# A nanobody at the surface of PtsH

The target is the protein PtsH from Pseudomonadota.

Target sequence: MPRATPKLFRPSEKPRRPACLPTHPFSDGLRQEENAMQKQSIEIINKLGLHARASSKFTQTASQFQSEVWVTKNGNRVNGKSIMGLMMLAAAKGSVIELETDGPDEAAAMQALADLINDYFGEGE

Starting nanobody, numbered sequentially along the chain: QLQLVESGGGLVQAGGSMRLSCAASRNDGYLVMGWHRQAPGKQRELVAKIILNAIVYADSVKGRFTISRDNTKNTVYLQMNSLKVEDTAVYYCAAGTLDGFEDYWGQGTQVTVSS

Folding the sequences together gives this model.
Amino acid sequence: MPRATPKLFRPSEKPRRPACLPTHPFSDGLRQEENAMQKQSIEIINKLGLHARASSKFTQTASQFQSEVWVTKNGNRVNGKSIMGLMMLAAAKGSVIELETDGPDEAAAMQALADLINDYFGEGE
Amino acid sequence: QLQLVESGGGLVQAGGSMRLSCAASRNDGYLVMGWHRQAPGKQRELVAKIILNAIVYADSVKGRFTISRDNTKNTVYLQMNSLKVEDTAVYYCAAGTLDGFEDYWGQGTQVTVSS
């Protein structure tokens, strides 16, 4: 075990950022910096759905990113970094959930989570 | 047990390039693999990591370093371009499993950037 080991899976702390000013009307012609969150609806396709193992993989994956991760099913919005929250959704195969990622690595987080779900959480079915 | 074997490293002039390699003893598509570094007197910091197919870089290396994976060799590479003296550190390959909470580290390789 290496000395002074940092956590490879350390959850991030993400400051909230207000809308940025200024955007110069004549600046260098730059595009506006985007501070938008990512949002995507995804169908749960693995046989067992968001059961304990799948929920654990989801939270471990989400925890790799600094961005906030939220999962909504039928109006119930839970923290995607909380295994208890995910399991309370009871998202079975065929359920559609809404993923939200918001933070400096939000696009990478969305990609990883969507890939995990679409790969059947690595369960093969 | 996952084993990580690092190679590369050494002395390079500022502005130069270097490639580090890290071979893992097994290939699991749900491994997080990446690189951390520790400069003298500093805490170990993330450099880059691959999570499934997503990549995260530290701000200090974006645009200069590229992490990649060769799944046929179970190997992760860190291509370091436009090296600066500030990049001098011991670079550690690191991996973790998404099914558990175990962290694995290589022995580290010294990278020294001279002006």
């Amino acid at each position: 075990m290496p000395r002074a080991t940092p956590k490879l899976f350390r959850p991030s702390e993400k400051p909230r950022r207000p809308a940025c000013l200024p955007t110069h009307p004549f600046s260098d012609g730059l595009r506006q910096e985007e501070n938008a969150m990512q949002k995507q609806s995804i169908e749960i396709i693995n046989k067992l759905g968001l059961h304990a193992r799948a929920s654990s993989k989801f939270t471990q994956t989400a925890s790799q990113f600094q961005s906030e991760v939220w999962v909504t099913k039928n109006g119930n919005r839970v923290n995607g970094k909380s295994i208890m929250g995910l399991m309370m959704l009871a998202a079975a195969k065929g359920s559609v959930i809404e993923l939200e990622t918001d933070g400096p690595d939000e696009a990478a987080a969305m990609q990883a989570l969507a890939d995990l779900i679409n790969d059947y959480f690595g369960e093969g079915e | 047990q996952l084993q990580l074997v690092e190679s590369g490293g050494g002395l390079v002039q500022a502005g130069g390039s270097m490639r580090l390699s890290c071979a893992a003893s097994r290939n699991d598509g749900y491994l997080v693999m990446g690189w951390h570094r520790q400069a003298p007197g500093k805490q170990r910091e993330l450099v880059a990591k691959i999570i499934l197919n997503a990549i995260v870089y530290a701000d200090s290396v974006k645009g200069r370093f590229t992490i990649s994976r060769d799944n046929t060799k179970n190997t992760v590479y860190l291509q370091m371009n436009s090296l600066k003296v500030e990049d001098t550190a011991v670079y550690y390959c690191a991996a973790g499993t998404l099914d558990g909470f175990e962290d694995y580290w290589g022995q580290g390789t010294q990278v020294t950037v001279s002006s």

All structures and effects on binding described here come from a structure prediction model, not from laboratory measurement.

## The CDR2 and CDR3 loops

The first step puts tryptophan in place of the binder's Ile55 in CDR2 and glutamate in place of Gly100 in CDR3. The original residues only graze the target, at Ala108 and Gln60 respectively. The pair is computed to be strongly unfavorable, and the starting design remains the current lead. The model cannot place the variant reliably. Added bulk or the loss of glycine's flexibility could be responsible, but the two cannot be separated.

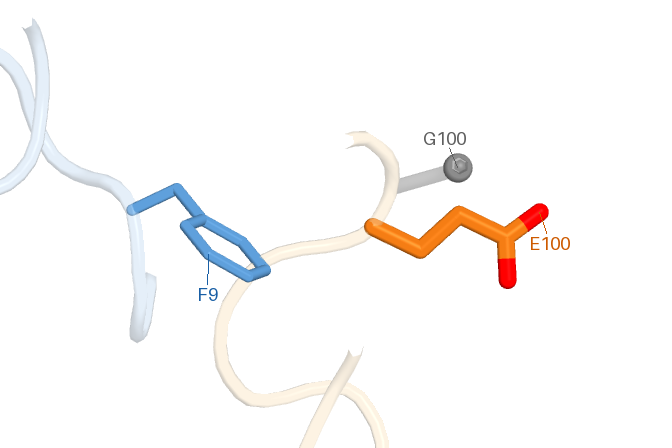
Glutamate in place of Gly100, overlaid on the earlier pose near target Phe9, with the old residue gray, the new one orange and the target blue. Throughout, dashed lines are the polar contacts of just the one model drawn; the discussion ignores those that don't recur across predictions.

Next comes valine in place of Ile51, a CDR2 residue that rests against target Gln64 and Phe65. This mutation is computed to be strongly favorable, and the variant becomes the current lead. Val51 touches the same two residues, so the contacts alone do not explain the gain. Valine keeps isoleucine's branched shape with one carbon fewer, and may simply fit the space better.

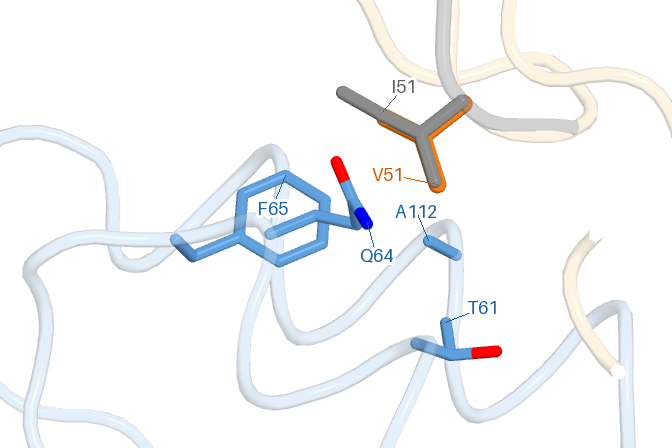
Valine in place of Ile51, with target Thr61, Gln64, Phe65 and Ala112.

In CDR3, isoleucine goes in place of Thr97, which has no lasting contact with the target. The computed effect is strongly unfavorable, and threonine stays. No dependable binding pose emerges. Since no steady target contact is at stake, the cause may lie in how the loop arranges itself in this design.

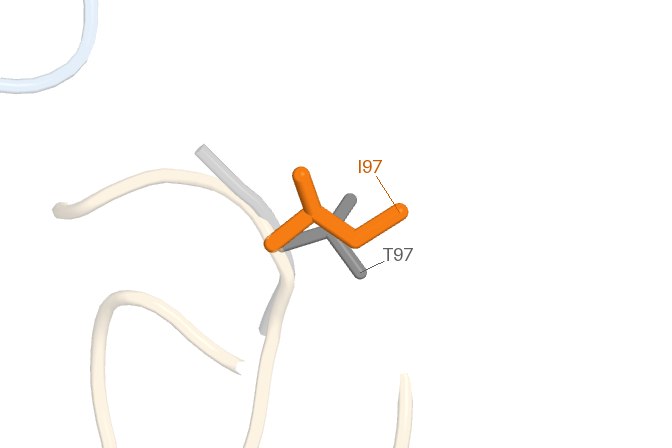
Isoleucine in place of Thr97, overlaid on the earlier pose, with no target residue near enough to draw.

The following step combines glycine in place of Ala54 with glutamate in place of Leu98. The binder's Ala54 nestles among target Phe65, Ala108, Gln111 and Ala112, while Leu98 leans on target Thr61. Together the mutations are computed to be highly unfavorable, and neither is kept. The pose becomes uncertain. Glycine removes a methyl group from a largely nonpolar patch and glutamate puts a charge where a hydrocarbon sat, so either could contribute.

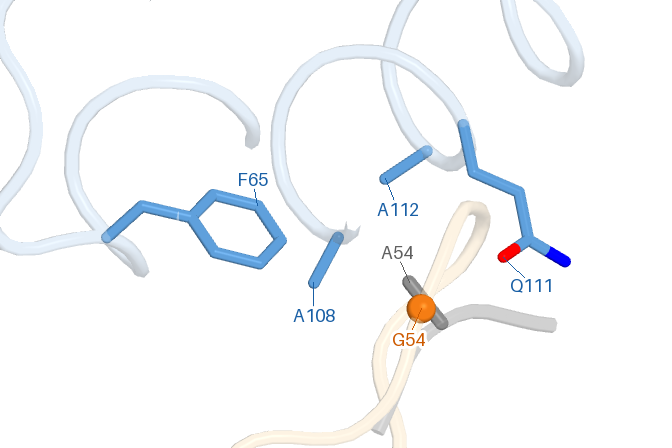
Glycine in place of Ala54, overlaid on the earlier pose among target Phe65, Ala108, Gln111 and Ala112.

Arginine in place of Val56 alters a CDR2 residue that lies against the ring of target Phe65. It is computed to be unfavorable by a wide margin, so valine is retained. The model settles on no trustworthy complex. A long, charged side chain is probably a poor substitute for a compact hydrophobic one beside this ring.

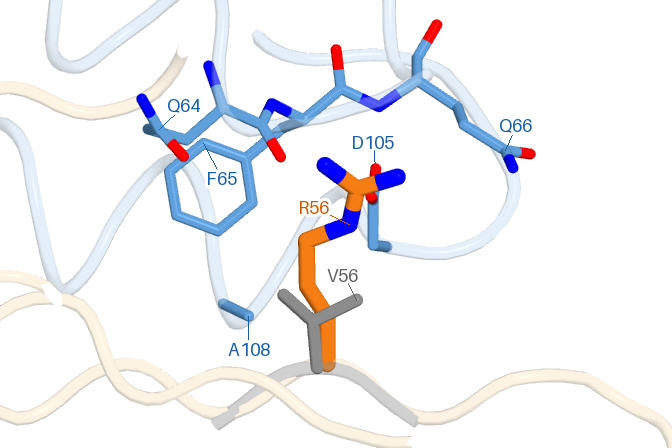
Arginine in place of Val56, overlaid on the earlier pose with target Gln64, Phe65, Gln66, Asp105 and Ala108.

Back in CDR3, leucine is tried in place of Thr97, which still lacks a steady partner on the target. The result is computed to be strongly unfavorable, and the current lead stands. As with isoleucine, the binder cannot be positioned with confidence. Both mutations remove a hydroxyl and add hydrocarbon, which the loop may tolerate poorly in its present surroundings.

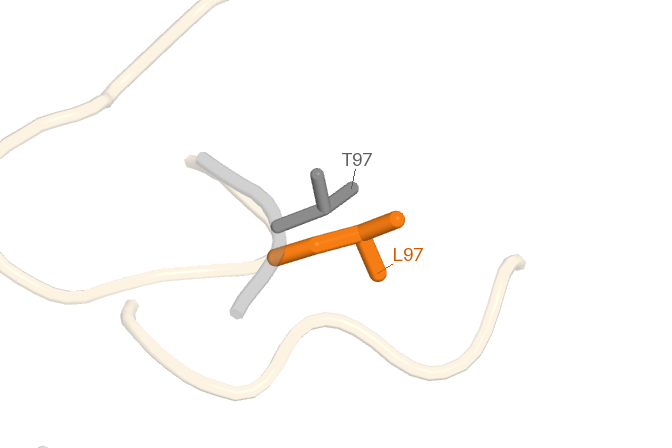
Leucine in place of Thr97, overlaid on the earlier pose, with no target residue within drawing distance.

Tyrosine in place of Ala54 brings an aromatic ring to the CDR2 position that meets target Phe65, Ala108, Gln111 and Ala112. This single mutation is computed to be very unfavorable and is dropped. There is no reliable pose from which to read new contacts. The likely reason is crowding, since a site that closely surrounds a methyl group has little room for a ring.

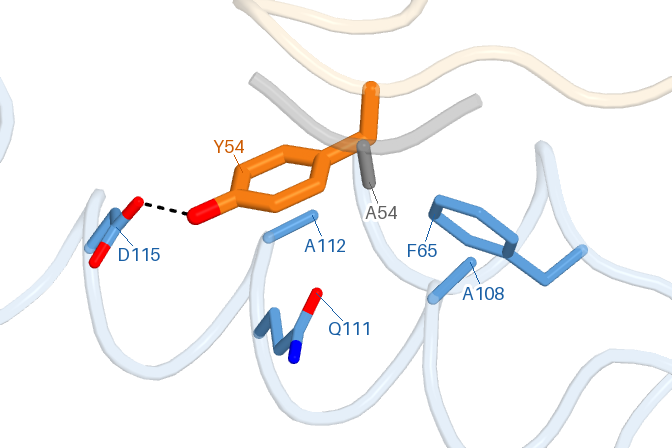
Tyrosine in place of Ala54, with target Phe65, Ala108, Gln111, Ala112 and Asp115.

## CDR1 and its neighboring loops

One step pairs histidine in place of Tyr30 with leucine in place of Val51. Tyr30, in CDR1, lies against target Leu116, Phe121 and Gly122, and forms hydrogen bonds to Asp119 and the Gly122 backbone. Val51 touches target Gln64 and Phe65. The combination is computed to be strongly unfavorable and is set aside. His30 keeps only the bond to Asp119, while Leu51 retains valine's partners and adds target Thr61. The cost may come from the thinner CDR1 contact, from extra bulk at position 51, or from both.

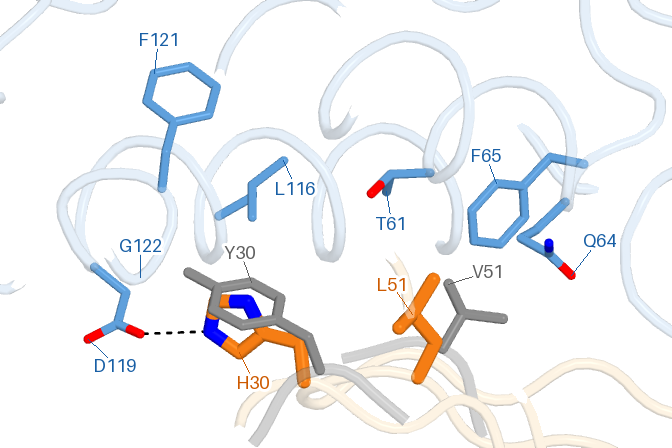
Histidine in place of Tyr30 and leucine in place of Val51, with the old binder overlaid on the new pose near target Thr61, Gln64, Phe65, Leu116 and Asp119.

Leucine in place of Ala54 is then combined with glutamine in place of Phe101. The alanine occupies its niche between target Phe65 and the helix bearing Ala108, Gln111 and Ala112, and the CDR3 phenylalanine rests on target Gln60. The computed outcome is highly unfavorable, leaving the current lead unchanged. No well-defined complex is predicted. Crowding at position 54 would agree with the tyrosine result, although the loss of the Phe101 ring may also matter.

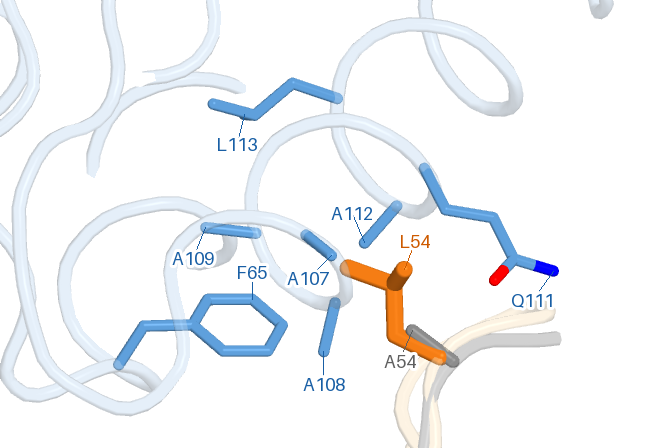
Leucine in place of Ala54, overlaid on the earlier pose, with target residues including Phe65, Ala108, Gln111 and Ala112.

Two CDR1 mutations follow: phenylalanine in place of Tyr30 and tryptophan in place of Val32. Tyr30 contacts target Leu116, Asp119, Phe121 and Gly122, and Val32 touches target Gln64. This pair is computed to be strongly favorable, and both mutations pass into the current lead.

The binder shifts on the target. Phe30 has no persistent contact, while Trp32 lies against Gln64. Elsewhere, binder Leu31 gains contact with target Gln60 and Thr61, and binder Leu98 with target Lys57. The benefit plausibly comes from this new seating along the target helix, though this step alone cannot divide the credit.

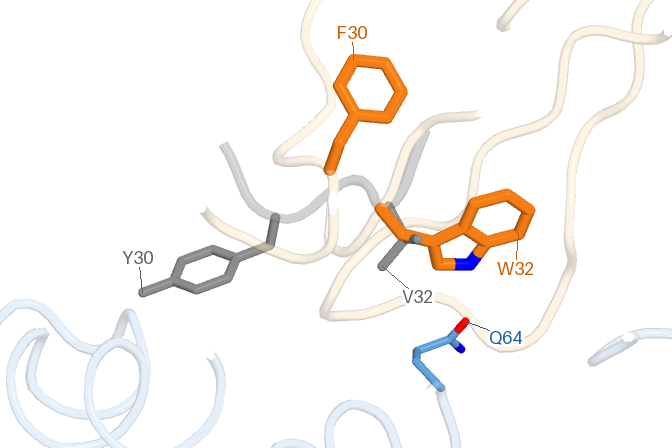
Phenylalanine in place of Tyr30 and tryptophan in place of Val32, with the old binder overlaid on the new pose beside target Gln64.

Valine in place of Trp32 restores the earlier side chain opposite target Gln64 while keeping Phe30. The reversal is computed to be strongly unfavorable, so tryptophan stays. Val32 touches target Phe9 and Gln64, but binder Lys49 loses its packing against Gln64. This comparison isolates the value of tryptophan in the current lead, where its broad ring may help organize the contacts around the glutamine.

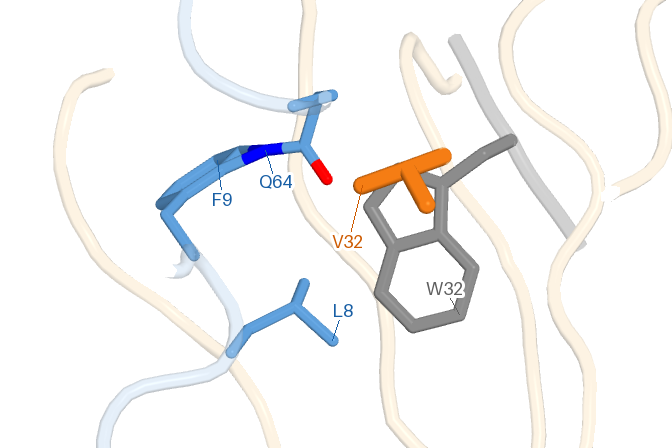
Valine in place of Trp32, with target Leu8, Phe9 and Gln64.

## Around target Gln64 and Gln111

Isoleucine in place of Val51 returns the starting residue to the CDR2 position facing target Gln64 and Phe65. It is computed to be unfavorable, and valine is kept. The partners are again unchanged. Valine is thus preferred to isoleucine with either version of CDR1, which suggests a close steric fit that the identity of the neighbors does not reveal.

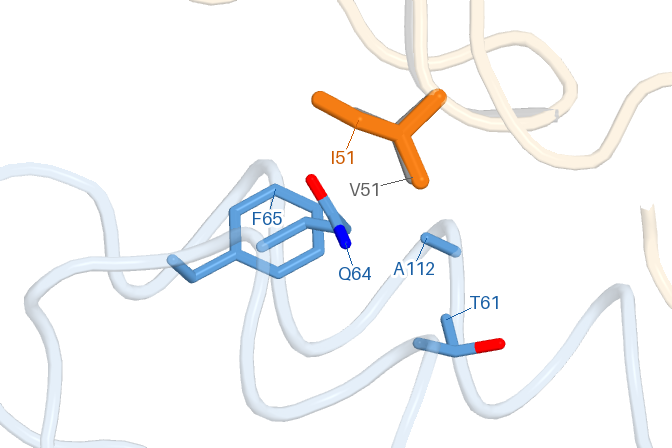
Isoleucine in place of Val51, with target Thr61, Gln64, Phe65 and Ala112.

The next mutation is serine in place of Asn53, a CDR2 residue that bonds to target Gln111 through its backbone. Its effect is computed to be about neutral, and the current lead keeps asparagine. Ser53 preserves the backbone hydrogen bond and adds others to target Gln111 and Asp115. These may bring little net gain because polar groups must give up bonds to water to form them.

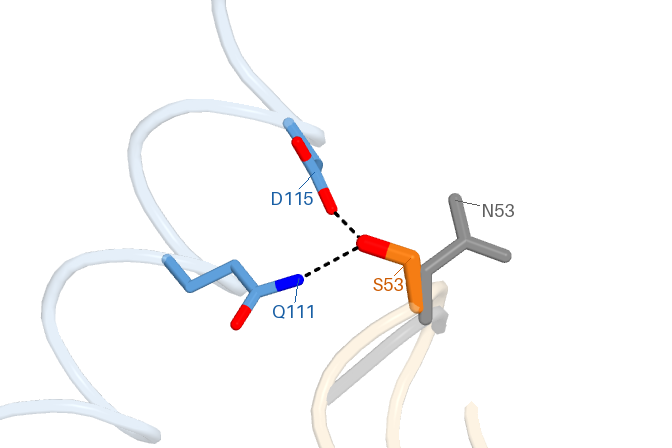
Serine in place of Asn53, with target Gln111 and Asp115.

Histidine in place of Phe101 changes a CDR3 ring that now only brushes target Ser56 and Gln60. Binding is computed to be essentially unchanged, and the mutation is not carried forward. His101 makes no sustained contact with the target. In this pose the position appears peripheral, with little to lose from a more polar ring.

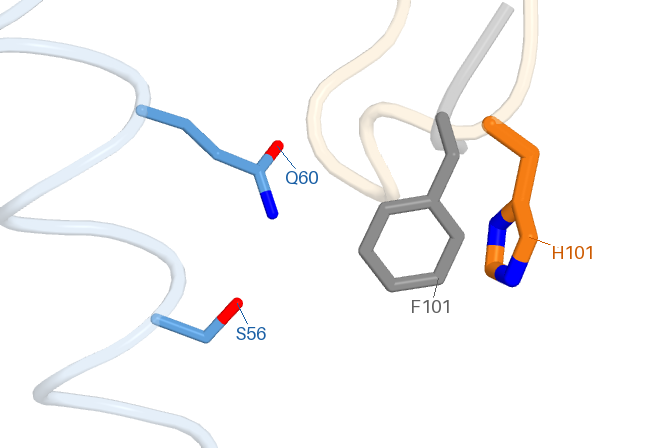
Histidine in place of Phe101, with target Ser56 and Gln60.

With serine in place of Trp32, a small polar group replaces the CDR1 ring lying against target Gln64. The mutation is computed to be unfavorable, and Trp32 remains. Ser32 hardly reaches the glutamine, so lost contact surface is a likely cause. Size cannot be the whole explanation, however, because the larger valine fares worse than serine against the same lead.

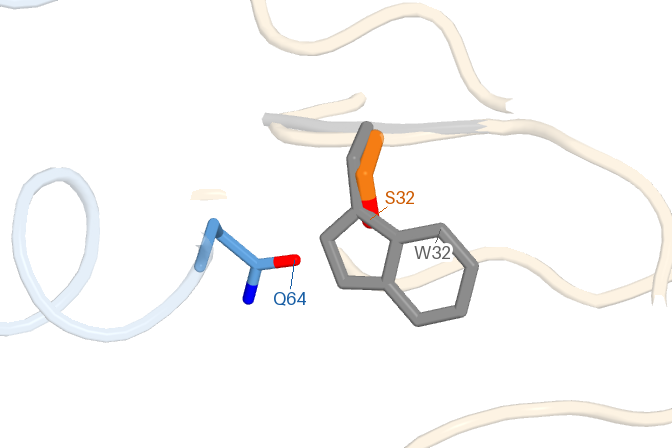
Serine in place of Trp32, with target Gln64.

Tyrosine is then put in place of Asn53, whose link to the target is the backbone hydrogen bond to Gln111. The computed effect is unfavorable, so asparagine is retained. Tyr53 leans against target Asp115, and the backbone bond is gone. A bulky ring may push the loop out of the bonding geometry that both asparagine and serine allow.

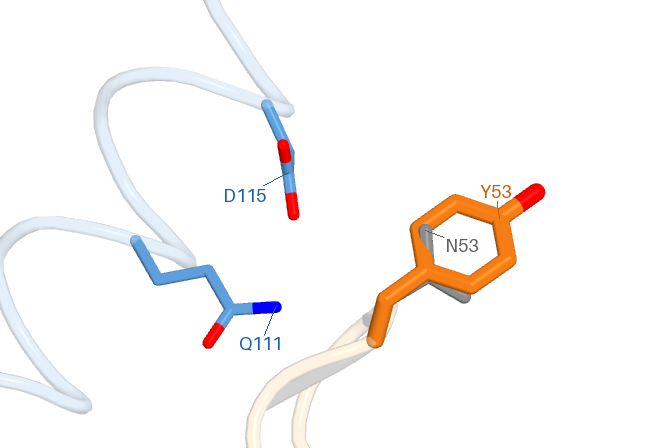
Tyrosine in place of Asn53, with target Gln111 and Asp115.

## CDR3 and the helix bearing target Gln60

Isoleucine in place of Thr97 is now tried in the lead carrying Phe30 and Trp32, where the threonine lightly touches target Gln60. Here the mutation is computed to be favorable, and it joins the current lead. The Ile97 backbone forms a hydrogen bond to Gln60. Binder Asp99 gains a salt bridge with target Arg53, contact with Lys57 and its own backbone bond to Gln60, while binder Lys49 loses packing against target Gln64.

The new side chain seems to act indirectly, by favoring a loop shape that presents the backbone and Asp99 to the helix. The same mutation is strongly unfavorable in the prediction made before the CDR1 changes, so its value probably depends on the shifted pose.

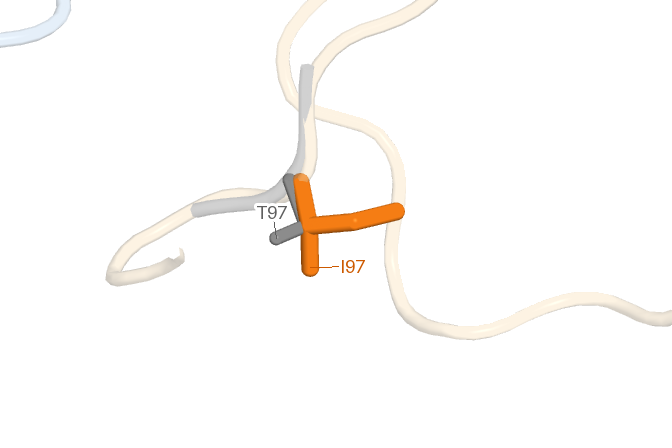
Isoleucine in place of Thr97, with no target residue close enough to be shown.

Arginine in place of Asp99 reverses the charge of a CDR3 residue that lies against target Arg53 and Lys57, forms a salt bridge with Arg53 and bonds to Gln60 through its backbone. This is computed to be strongly unfavorable, and aspartate stays. Arg99 finds no steady partner. The binder also loses the bond from Ile97 to Gln60 and the contact between Leu98 and Lys57. Repulsion from the two basic target residues probably displaces this whole stretch of the loop.

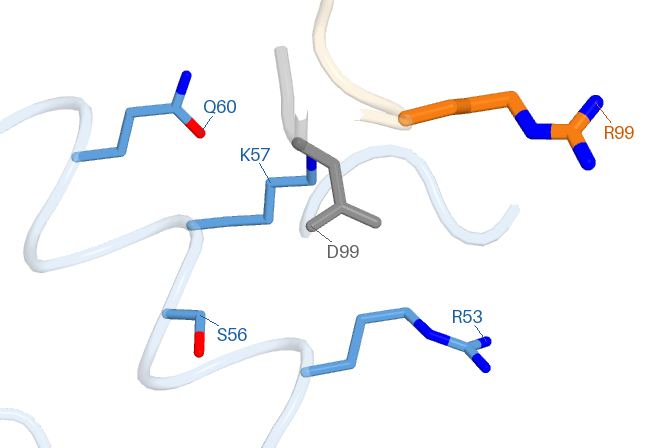
Arginine in place of Asp99, with target Arg53, Ser56, Lys57 and Gln60.

## The interface as a whole

The best design of the series carries Phe30, Trp32, Val51 and Ile97, and its binding is computed to be far more favorable than that of the starting nanobody. Its interface is predicted with confidence.

Final sequence: QLQLVESGGGLVQAGGSMRLSCAASRNDGFLWMGWHRQAPGKQRELVAKIVLNAIVYADSVKGRFTISRDNTKNTVYLQMNSLKVEDTAVYYCAAGILDGFEDYWGQGTQVTVSS

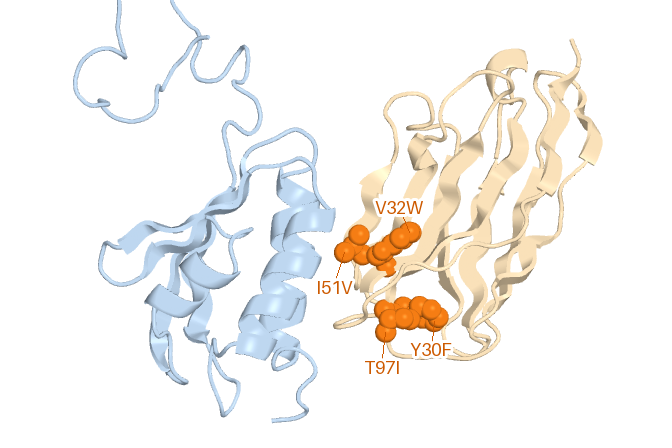
The whole final complex, with the target pale blue, the binder pale orange and the side chains that differ from the start as orange spheres.

The predictions favor a binder that closely surrounds target Gln64 and Phe65. Binder Leu31, Trp32 and Val51 all lie against the glutamine, and Lys49 forms hydrogen bonds to its side chain and backbone. Position 32 does best with tryptophan rather than valine or serine. Beside Phe65, compact hydrophobic residues are preferred: valine over isoleucine at binder position 51, and valine over arginine at 56.

Along the target helix from Ala108 to Leu116, the models favor a close approach by CDR2, with Leu52 against target Leu116 and alanine at position 54. Position 53 suits a small polar residue that preserves the backbone bond to target Gln111. Bulky rings are best avoided at both 53 and 54.

Opposite target Arg53 and Lys57, the predictions favor aspartate at binder position 99 and strongly penalize arginine. Leu98 adds contact with Lys57, and the CDR3 backbone bonds to target Gln60, while position 101 accepts either phenylalanine or histidine. Isoleucine at position 97 is favored only in the design that already carries Phe30 and Trp32, so CDR1 and CDR3 are best chosen together.